Our target is a bacterial phosphatase of the TIGR01244 family, from Pseudomonadota. The site combines a glycine-rich loop, a polar patch bearing arginine and threonine, and a hydrophobic surface lined with leucines. Against it we have a 65-residue minibinder. All the structures and binding effects here are model predictions, so experiments might tell a different story.

The target sequence: MDIRRLTATLSVAPQVQAEDMAELAALGFKTVICNRPDGEDAGQPSADAVRDAALAAGLAYHHQPVISGGVTEDDGVAFGELMSQVEKPVLAYCRTGTRCTALWAISQAESQPAQDILDTALEAGYQLEGLRPLLQRRAGR

The starting binder: QLPKLKKGEAIIPEYRRVKDKNGNEVYEVVVRGEKYLLTDEEFEQFKEEAAKIAPGVPFVQEPNQ

Predicted complex (target, then binder):
């Protein structure tokens, strides 16, 4: 597993496997969020297979899929709302972790400066500079 | 064949640097779940056209590979 910490309460990762859920529980995670639609790539485990393993390991599981190249601001708001409702710490995954990180970034735009959000993403390995204008617009709301 | 954003569309395209089947470096651009392989010039054209149609449209970079 390639776990990338964003904050004290959220880490992101590329696609995880059902077999990884016991390790996530042992690491202290409480909730897994999948932002990846089923059927995106060959060999991708279904969300249901990962859900079953997460539940068996004592983790909560939520499937909140967003289409690659189709993320919206509303998706980011919905991600932030889900984060407010679940037990932490959370592991969110998609294909590479990028969509998860973009959703998180959008959810944070009204609560911290865009530069801090972009720096946090970059330290986790995600180059989101292209989101800066969107984050700045949301900050002025 | 360039991807097109619709006027007022509020989605976030993704892109990354990849090699095509001939080993050439190109951009893989994803718009609404559809993949496009663009040369450097085509990617610049896409960004320019997107800026005219939906100013400030954000793009996010996927990790390479």
């Amino acid at each position: 597993m390639d776990i990338r910490r964003l904050t004290a309460t959220l880490s992101v990762a590329p696609q995880v496997q059902a077999e990884d859920m016991a390790e996530l529980a042992a690491l202290g995670f409480k909730t897994v969020i999948c932002n990846r639609p089923d059927g995106e790539d060959a060999g991708q485990p279904s969300a249901d297979a990962v859900r079953d393993a997460a539940l068996a390991a004592g983790l909560a599981y939520h499937h909140q899929p967003v289409i690659s190249g189709g993320v919206t601001e509303d998706d980011g708001v919905a991600f932030g709302e889900l984060m407010s409702q679940v037990e932490k710490p959370v592991l969110a995954y998609c294909r590479t972790g990028t969509r998860c990180t973009a959703l998180w970034a959008i959810s944070q735009a009204e609560s911290q400066p865009a530069q801090d959000i972009l720096d946090t993403a970059l330290e986790a390995g995600y180059q989101l500079e292209g989101l800066r204008p969107l984050l700045q617009r949301r900050a002025g709301r | 064949q360039l991807p097109k954003l619709k006027k007022g569309e509020a989605i976030i395209p993704e892109y990354r640097r990849v090699k095509d089947k001939n080993g050439n470096e190109v951009y893989e651009v994803v718009v609404r779940g559809e993949k496009y392989l663009l040369t450097d010039e085509e990617f610049e054209q896409f960004k320019e056209e997107a800026a005219k149609i939906a100013p400030g449209v954000p793009f996010v970079q996927e990790p390479n590979q």

At the outset, binder residues Ile12, Arg32 and Gly33 make backbone hydrogen bonds with the target loop running from Ser68 to Val71. The binder's Pro58 and Val60 rest on the leucines, and its Glu62 reaches the target's Arg95. Every swap is made in the binder and judged against the running best, initially this starting design.

## Round 1: positions 12 and 31

We change isoleucine 12 to valine and valine 31 to isoleucine, and the pair is predicted to be neutral. In the first strand, Val12 keeps the backbone hydrogen bond to target Val71 and the packing against Val71 and Leu131. Position 31, in the second strand, still only grazes the target. Both swaps preserve a branched, hydrophobic side chain, which probably explains the tolerance. The starting design stays.

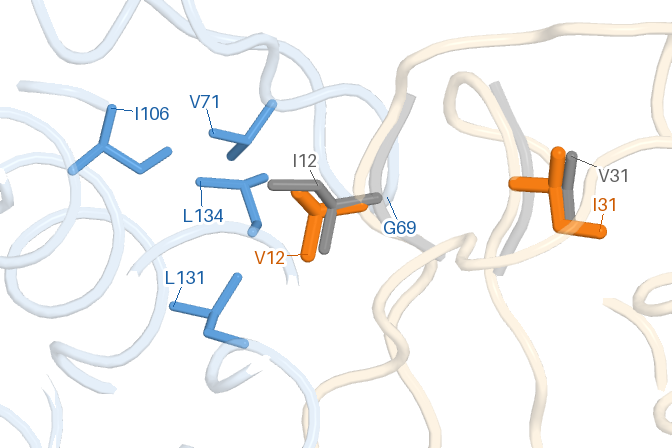
Isoleucine 12 to valine and valine 31 to isoleucine, with old side chains gray, new ones orange, and target residues including Gly69, Val71 and Leu131 blue. In every panel, a dashed line is a polar contact in that particular model; a bond that most other predictions lack is treated as absent in the text.

## Round 2: position 31

Valine 31 to tyrosine is predicted to weaken binding, and is dropped. Either residue just brushes target Gly69, so the contacts offer no explanation. Perhaps the binder's own strand prefers a compact, branched residue here.

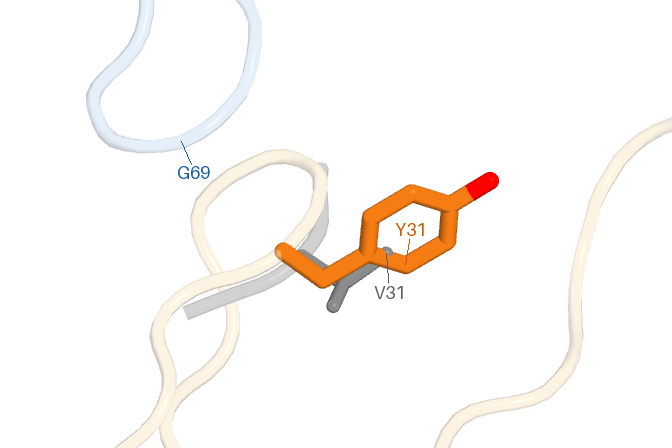
Valine 31 to tyrosine, with target Gly69.

## Round 3: positions 31 and 33

With valine 31 to asparagine and glycine 33 to glutamine, predicted affinity decreases sharply, and the binder has no reliable placement. Gly33 sits in a loop whose backbone bonds to target Ser68. Glycine can adopt angles that other residues find costly, so replacing it may distort that loop, though Asn31 could also be responsible. We keep neither.

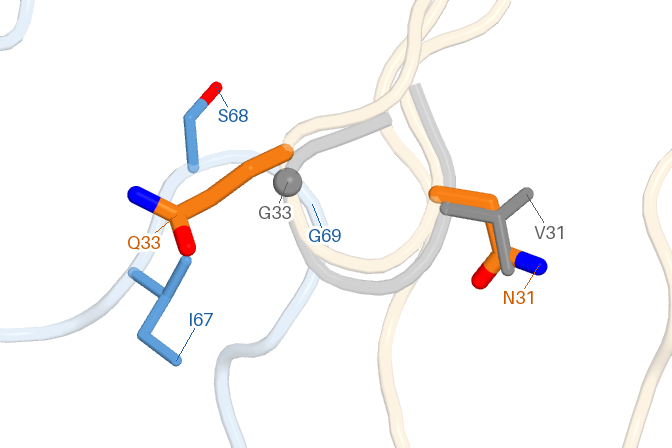
Valine 31 to asparagine and glycine 33 to glutamine, with target Ile67, Ser68 and Gly69.

## Round 4: positions 33 and 62

Glycine 33 to methionine, together with glutamate 62 to lysine, is expected to hurt badly. The model cannot settle on a bound arrangement, and we discard the pair. Besides removing the glycine, this takes away a loop glutamate that forms a salt bridge with target Arg95 and hydrogen bonds with Thr96 and Thr98. Either loss could matter.

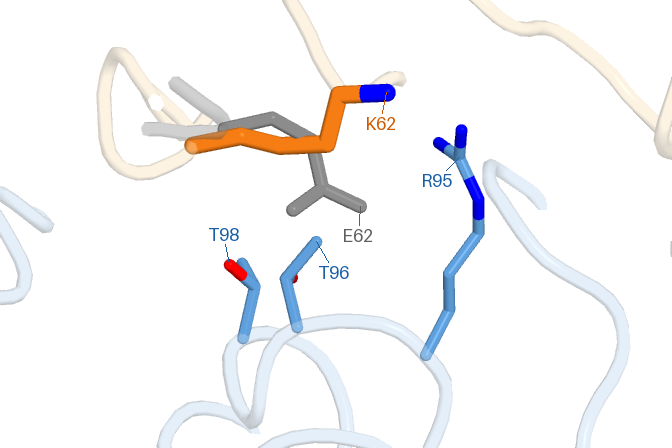
Glutamate 62 to lysine, with target Arg95, Thr96 and Thr98.

## Round 5: positions 31 and 63

Next come valine 31 to alanine and proline 63 to tyrosine, predicted to be strongly deleterious. Ala31 remains marginal to the interface. The loop proline lay against target Thr96 and Tyr126, whereas the tyrosine lies against Arg4 and Tyr126 and gains a backbone hydrogen bond to Thr98. Meanwhile, binder Glu14 and Val30 lose some packing on the glycine-rich loop, which may outweigh the new contacts. Both swaps are set aside.

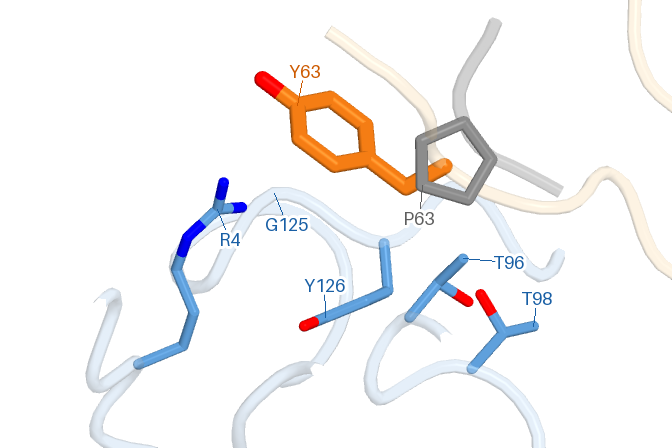
Proline 63 to tyrosine, with target Arg4, Thr96, Thr98 and Tyr126.

## Round 6: position 62

Glutamate 62 to arginine leaves predicted affinity about the same. The salt bridge and hydrogen bonds disappear, and the arginine rests on target Thr98 with its positive charge close to Arg95. That looks costly, and the contacts don't tell us why it is tolerated. The glutamate stays.

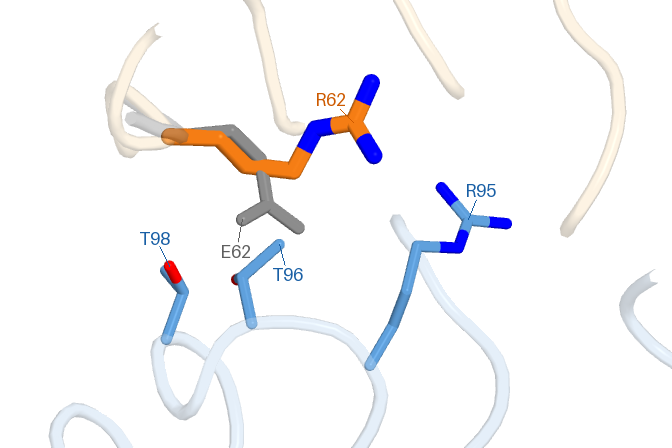
Glutamate 62 to arginine, with target Arg95, Thr96 and Thr98.

## Round 7: positions 10 and 34

Alanine 10 to lysine and glutamate 34 to lysine are together predicted to strengthen binding. Loop position 10 only skims target Val71 and Thr72 before and after, and position 34, in the third strand, makes no lasting contact. Elsewhere, binder Glu28 gains a salt bridge with target Arg95, and binder Lys35 gains one with Asp41, although it also nears Arg95. The binder's Pro58 and Pro63 lose some packing. The benefit seems indirect, and we cannot assign it to either lysine. This becomes the running best.

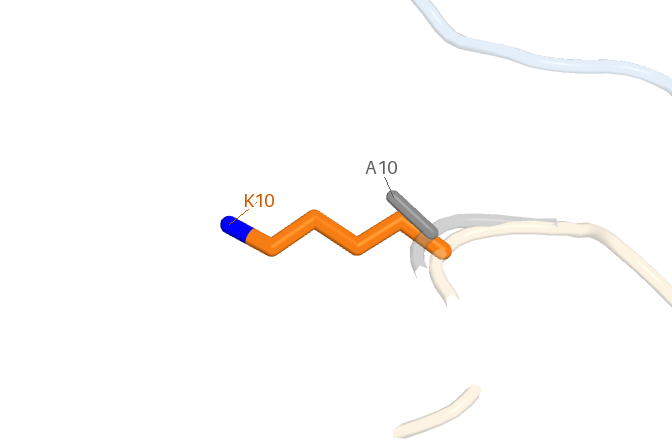
Alanine 10 to lysine, with no target residue near enough to be drawn.

## Round 8: position 62

On this background, glutamate 62 to lysine is predicted to weaken binding greatly, and is rejected. The lysine still touches target Thr98, but loses the hydrogen bond to Thr96 and faces Arg95 with a like charge. The salt bridges from binder Glu28 and Lys35 vanish too. Since arginine was tolerated, charge alone cannot be the explanation; arginine's broad, flat tip may fit this patch better.

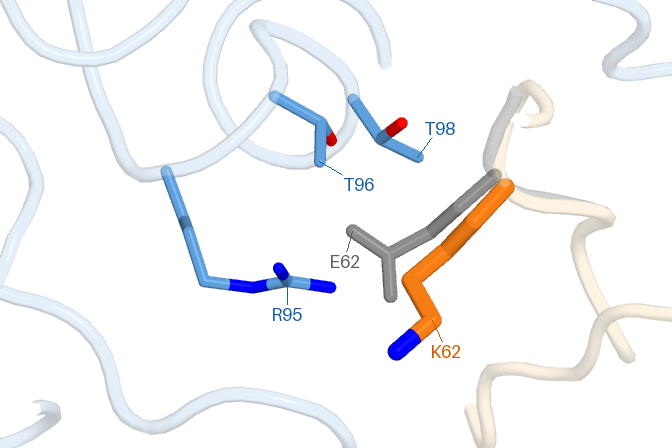
Glutamate 62 to lysine, with target Arg95, Thr96 and Thr98.

## Round 9: positions 12 and 35

When we change isoleucine 12 to glutamate and lysine 35 to histidine, predicted affinity decreases steeply. No dependable bound structure emerges, and the running best stands. A charge at position 12 would plausibly sit poorly against target Val71 and Leu131, where isoleucine and valine both fit. Histidine, being shorter and mostly uncharged, may also forfeit the third strand's salt bridge to target Asp41.

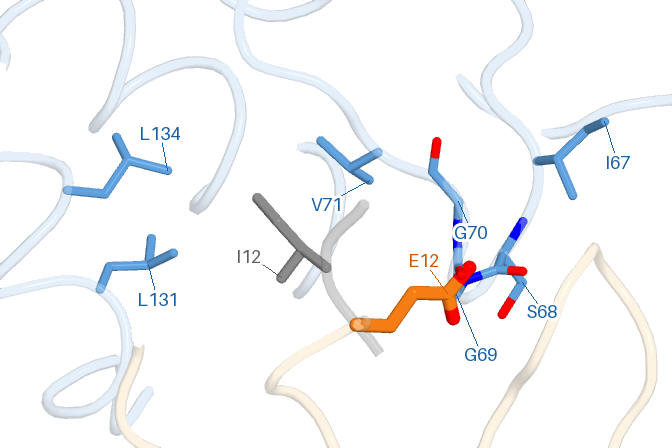
Isoleucine 12 to glutamate, laid onto the earlier design's pose, with the target's Ile67 to Val71, Leu131 and Leu134.

## Round 10: positions 14 and 61

Glutamate 14 to aspartate, with glutamine 61 to methionine, is expected to hurt a great deal. In the first strand, aspartate keeps the hydrogen bonds to target Ser68 and the Gly69 backbone, but no longer packs against them. Met61, in the fourth strand, settles on target Gln127, which the glutamine only brushed. Glutamate's extra length may matter, though the pairing leaves that open. Neither swap is kept.

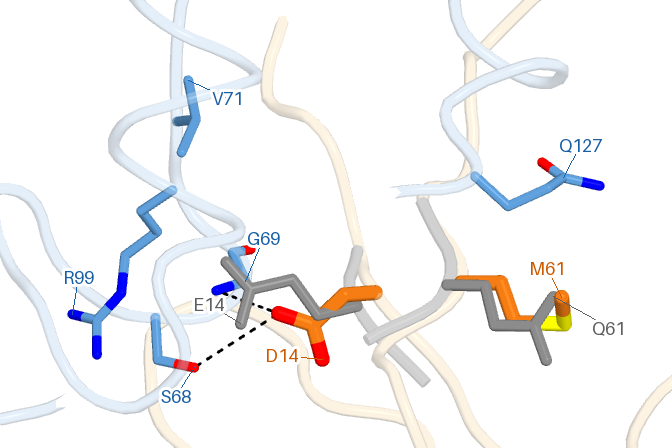
Glutamate 14 to aspartate and glutamine 61 to methionine, with target Ser68, Gly69, Arg99 and Gln127.

## Round 11: position 13

Proline 13 to valine is predicted to be beneficial. The proline grazed target Gly69, and the valine has no persistent contact at all. Its neighbor Glu14, however, now packs on target Arg99, while binder Val60 loses touch with Thr98. Valine suits a strand and restores the backbone NH that proline lacks, so it may steady the segment carrying Ile12 and Glu14. We carry it forward.

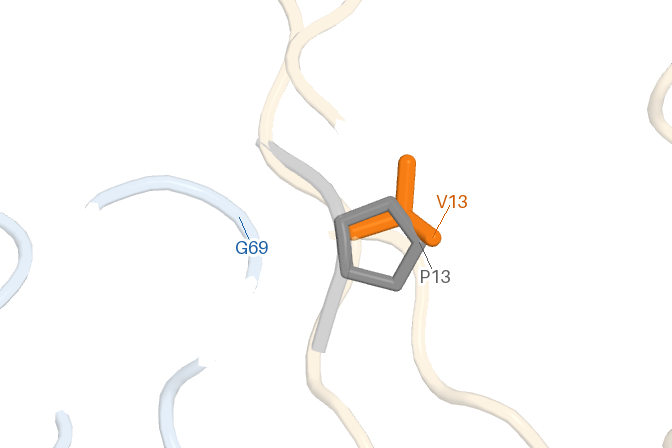
Proline 13 to valine, with target Gly69.

## Round 12: positions 14 and 62

Together, glutamate 14 to isoleucine and glutamate 62 to arginine are predicted to be severely deleterious. Isoleucine cannot make the side-chain hydrogen bonds to the target's Ser68 and Gly69, and hardly reaches them. Arg62 bonds to Ser68 instead, but sits near target Arg95 and Arg99, and binder Glu28 loses its salt bridge. Arginine alone was neutral on an earlier background, so suspicion falls on losing Glu14, or both acids at once. We drop the pair.

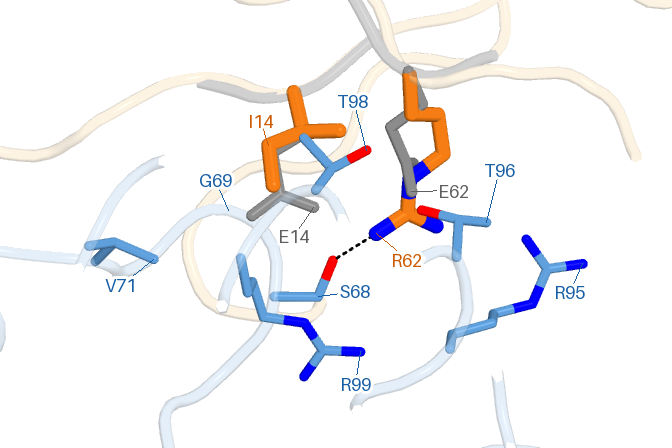
Glutamate 14 to isoleucine and glutamate 62 to arginine, with target Ser68, Gly69, Arg95 and Arg99.

## Round 13: positions 30 and 64

For valine 30 to isoleucine and asparagine 64 to aspartate, predicted affinity is essentially unchanged. Ile30, in the second strand, covers target Ser68 and Gly69 just as valine did, and loop position 64 stays clear of the target. The running best remains.

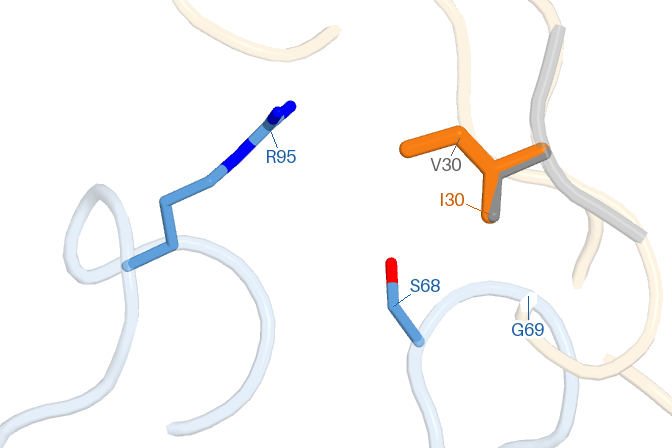
Valine 30 to isoleucine, with target Ser68, Gly69 and Arg95.

## Round 14: positions 59 and 60

In the fourth strand, phenylalanine 59 to valine and valine 60 to tyrosine are predicted to weaken binding substantially. Position 59 only grazes target Gly130 either way. Val60 rested on target Leu131, while the tyrosine contacts Thr98, Ala102 and Leu128. Binder Glu14 loses much of its hold on Ser68 and Gly69, and binder Lys10 nears the like-charged target Arg137. The ring may push the binder out of position, or the missing phenylalanine may loosen its fold. Both are discarded.

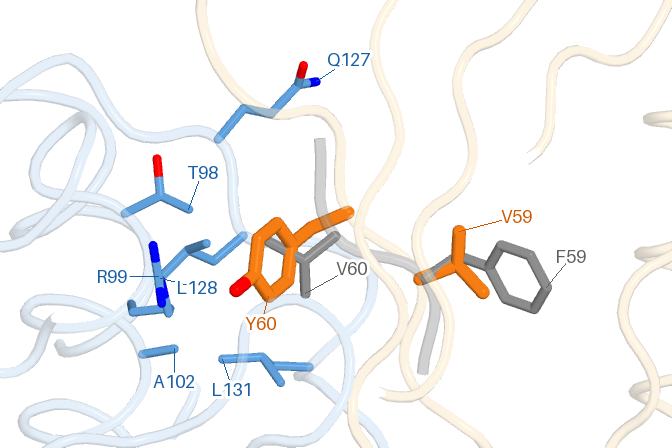
Phenylalanine 59 to valine and valine 60 to tyrosine, with target Thr98, Ala102, Leu128 and Leu131.

## Round 15: positions 11 and 58

With isoleucine 11 to phenylalanine and proline 58 to tyrosine, predicted affinity increases. Phe11, in the first strand, lies on target Gly70 as isoleucine did. In the fourth strand, Pro58 touched target Leu131, and the tyrosine extends across Leu131, Pro133 and Leu134. Binder Glu14 gives up its packing on Gly69. Covering more hydrophobic surface is a plausible source of the gain, but neither swap is tested alone. Both join the running best.

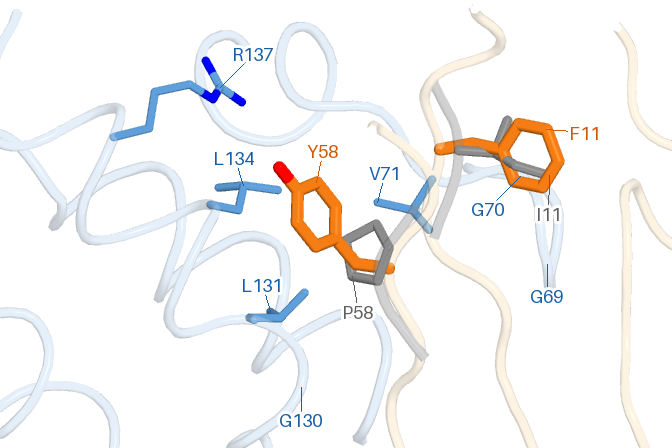
Isoleucine 11 to phenylalanine and proline 58 to tyrosine, with target Gly70, Val71, Leu131 and Leu134.

## Round 16: position 16

Arginine 16 to serine is predicted to be neutral. It removes a first-strand positive charge near target Arg95, and the serine makes no regular contact. Binder Glu62 engages target Thr96 and Thr98 more fully, yet with no net gain, so the repulsion was probably mild. Arg16 stays.

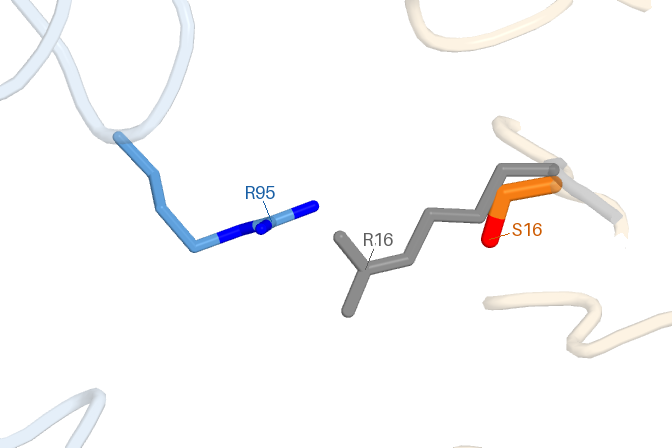
Arginine 16 to serine, with target Arg95.

## Round 17: position 62

On the current design, glutamate 62 to arginine is expected neither to help nor to hurt. Arginine keeps the packing on target Thr98 but gives up the bonds to Arg95 and Thr96, and binder Lys35 loses its salt bridge. Binder Ile12 gains a backbone hydrogen bond with target Gly70, though whether that compensates is unclear. We retain glutamate.

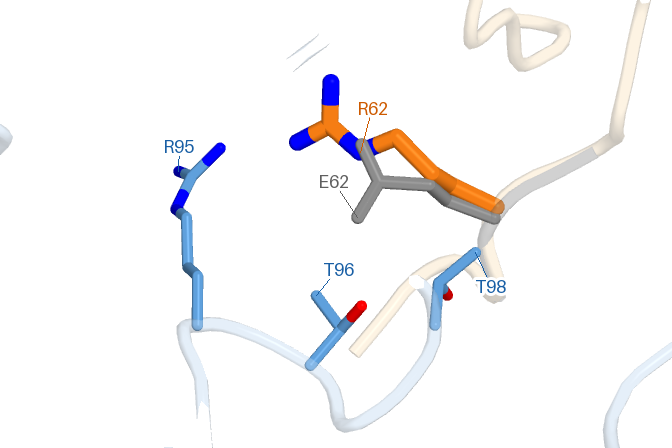
Glutamate 62 to arginine, with target Arg95, Thr96 and Thr98.

## Round 18: position 30

Valine 30 to aspartate makes little difference to predicted affinity. The aspartate gives up packing on target Gly69 but adds a hydrogen bond to Ser68 and a salt bridge to Arg95. Meanwhile, binder Glu14 loses its packing on Ser68 and its bond to Gly69. Gains and losses seem to cancel, and valine stays.

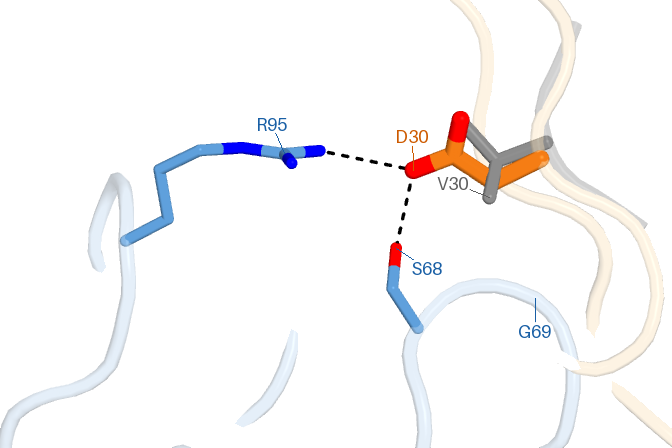
Valine 30 to aspartate, with target Ser68, Gly69 and Arg95.

## Round 19: positions 10 and 62

Lysine 10 to valine, paired with glutamate 62 to lysine, is predicted to be deleterious. Position 10 stays at the fringe, near target Thr72. Lys62 loses the bonds to target Arg95 and Thr96, and the surrounding contacts shift just as they did with arginine in round 17, so they don't explain the different outcome. Round 8 makes Lys62 the likelier cause, though Val10 may contribute. Neither is kept.

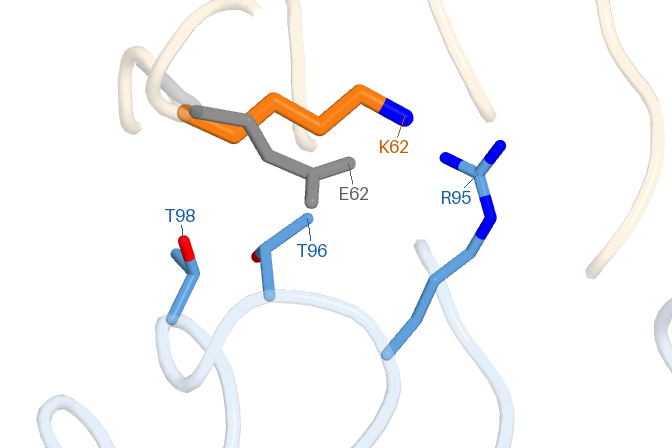
Glutamate 62 to lysine, with target Arg95, Thr96 and Thr98.

## The design and its target

The best design overall comes from round 15 and carries Lys10, Phe11, Val13, Lys34 and Tyr58. It is predicted to bind far more strongly than the start, with a confidently modelled interface.

Its sequence: QLPKLKKGEKFIVEYRRVKDKNGNEVYEVVVRGKKYLLTDEEFEQFKEEAAKIAPGVYFVQEPNQ

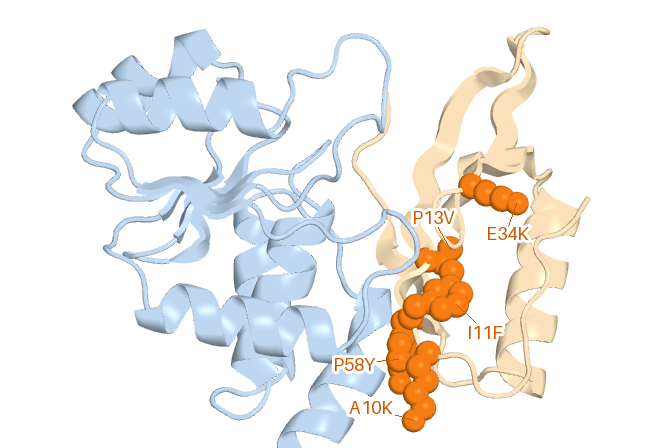
The final complex, with the target pale blue, the binder pale orange, and side chains that differ from the start as orange spheres.

So what does this target want? The predictions favor backbone pairing with its Ser68 to Val71 loop, through binder positions 12, 32 and 33. That goes with isoleucine or valine at 12, valine over proline at 13, a branched hydrophobic residue at 31 and glycine at 33. Position 30 accepts valine, isoleucine or aspartate. On the target's leucine surface, they favor a compact valine at binder position 60 and a tyrosine at 58, the latter introduced alongside Phe11.

Around the target's arginines, they favor binder Glu14, which bonds to Ser68 and Gly69 and in the final model forms a salt bridge with Arg99. Binder Glu62 pairs with target Arg95, though arginine serves about as well at 62, and binder Lys35 pairs with target Asp41.

The clearest things to avoid are lysine at 62 and tyrosine at 31. The predictions also argue against a charge at 12, a large ring at 60 or 63, and replacing Glu14 or Gly33, though each of those warnings rests on swaps made in pairs.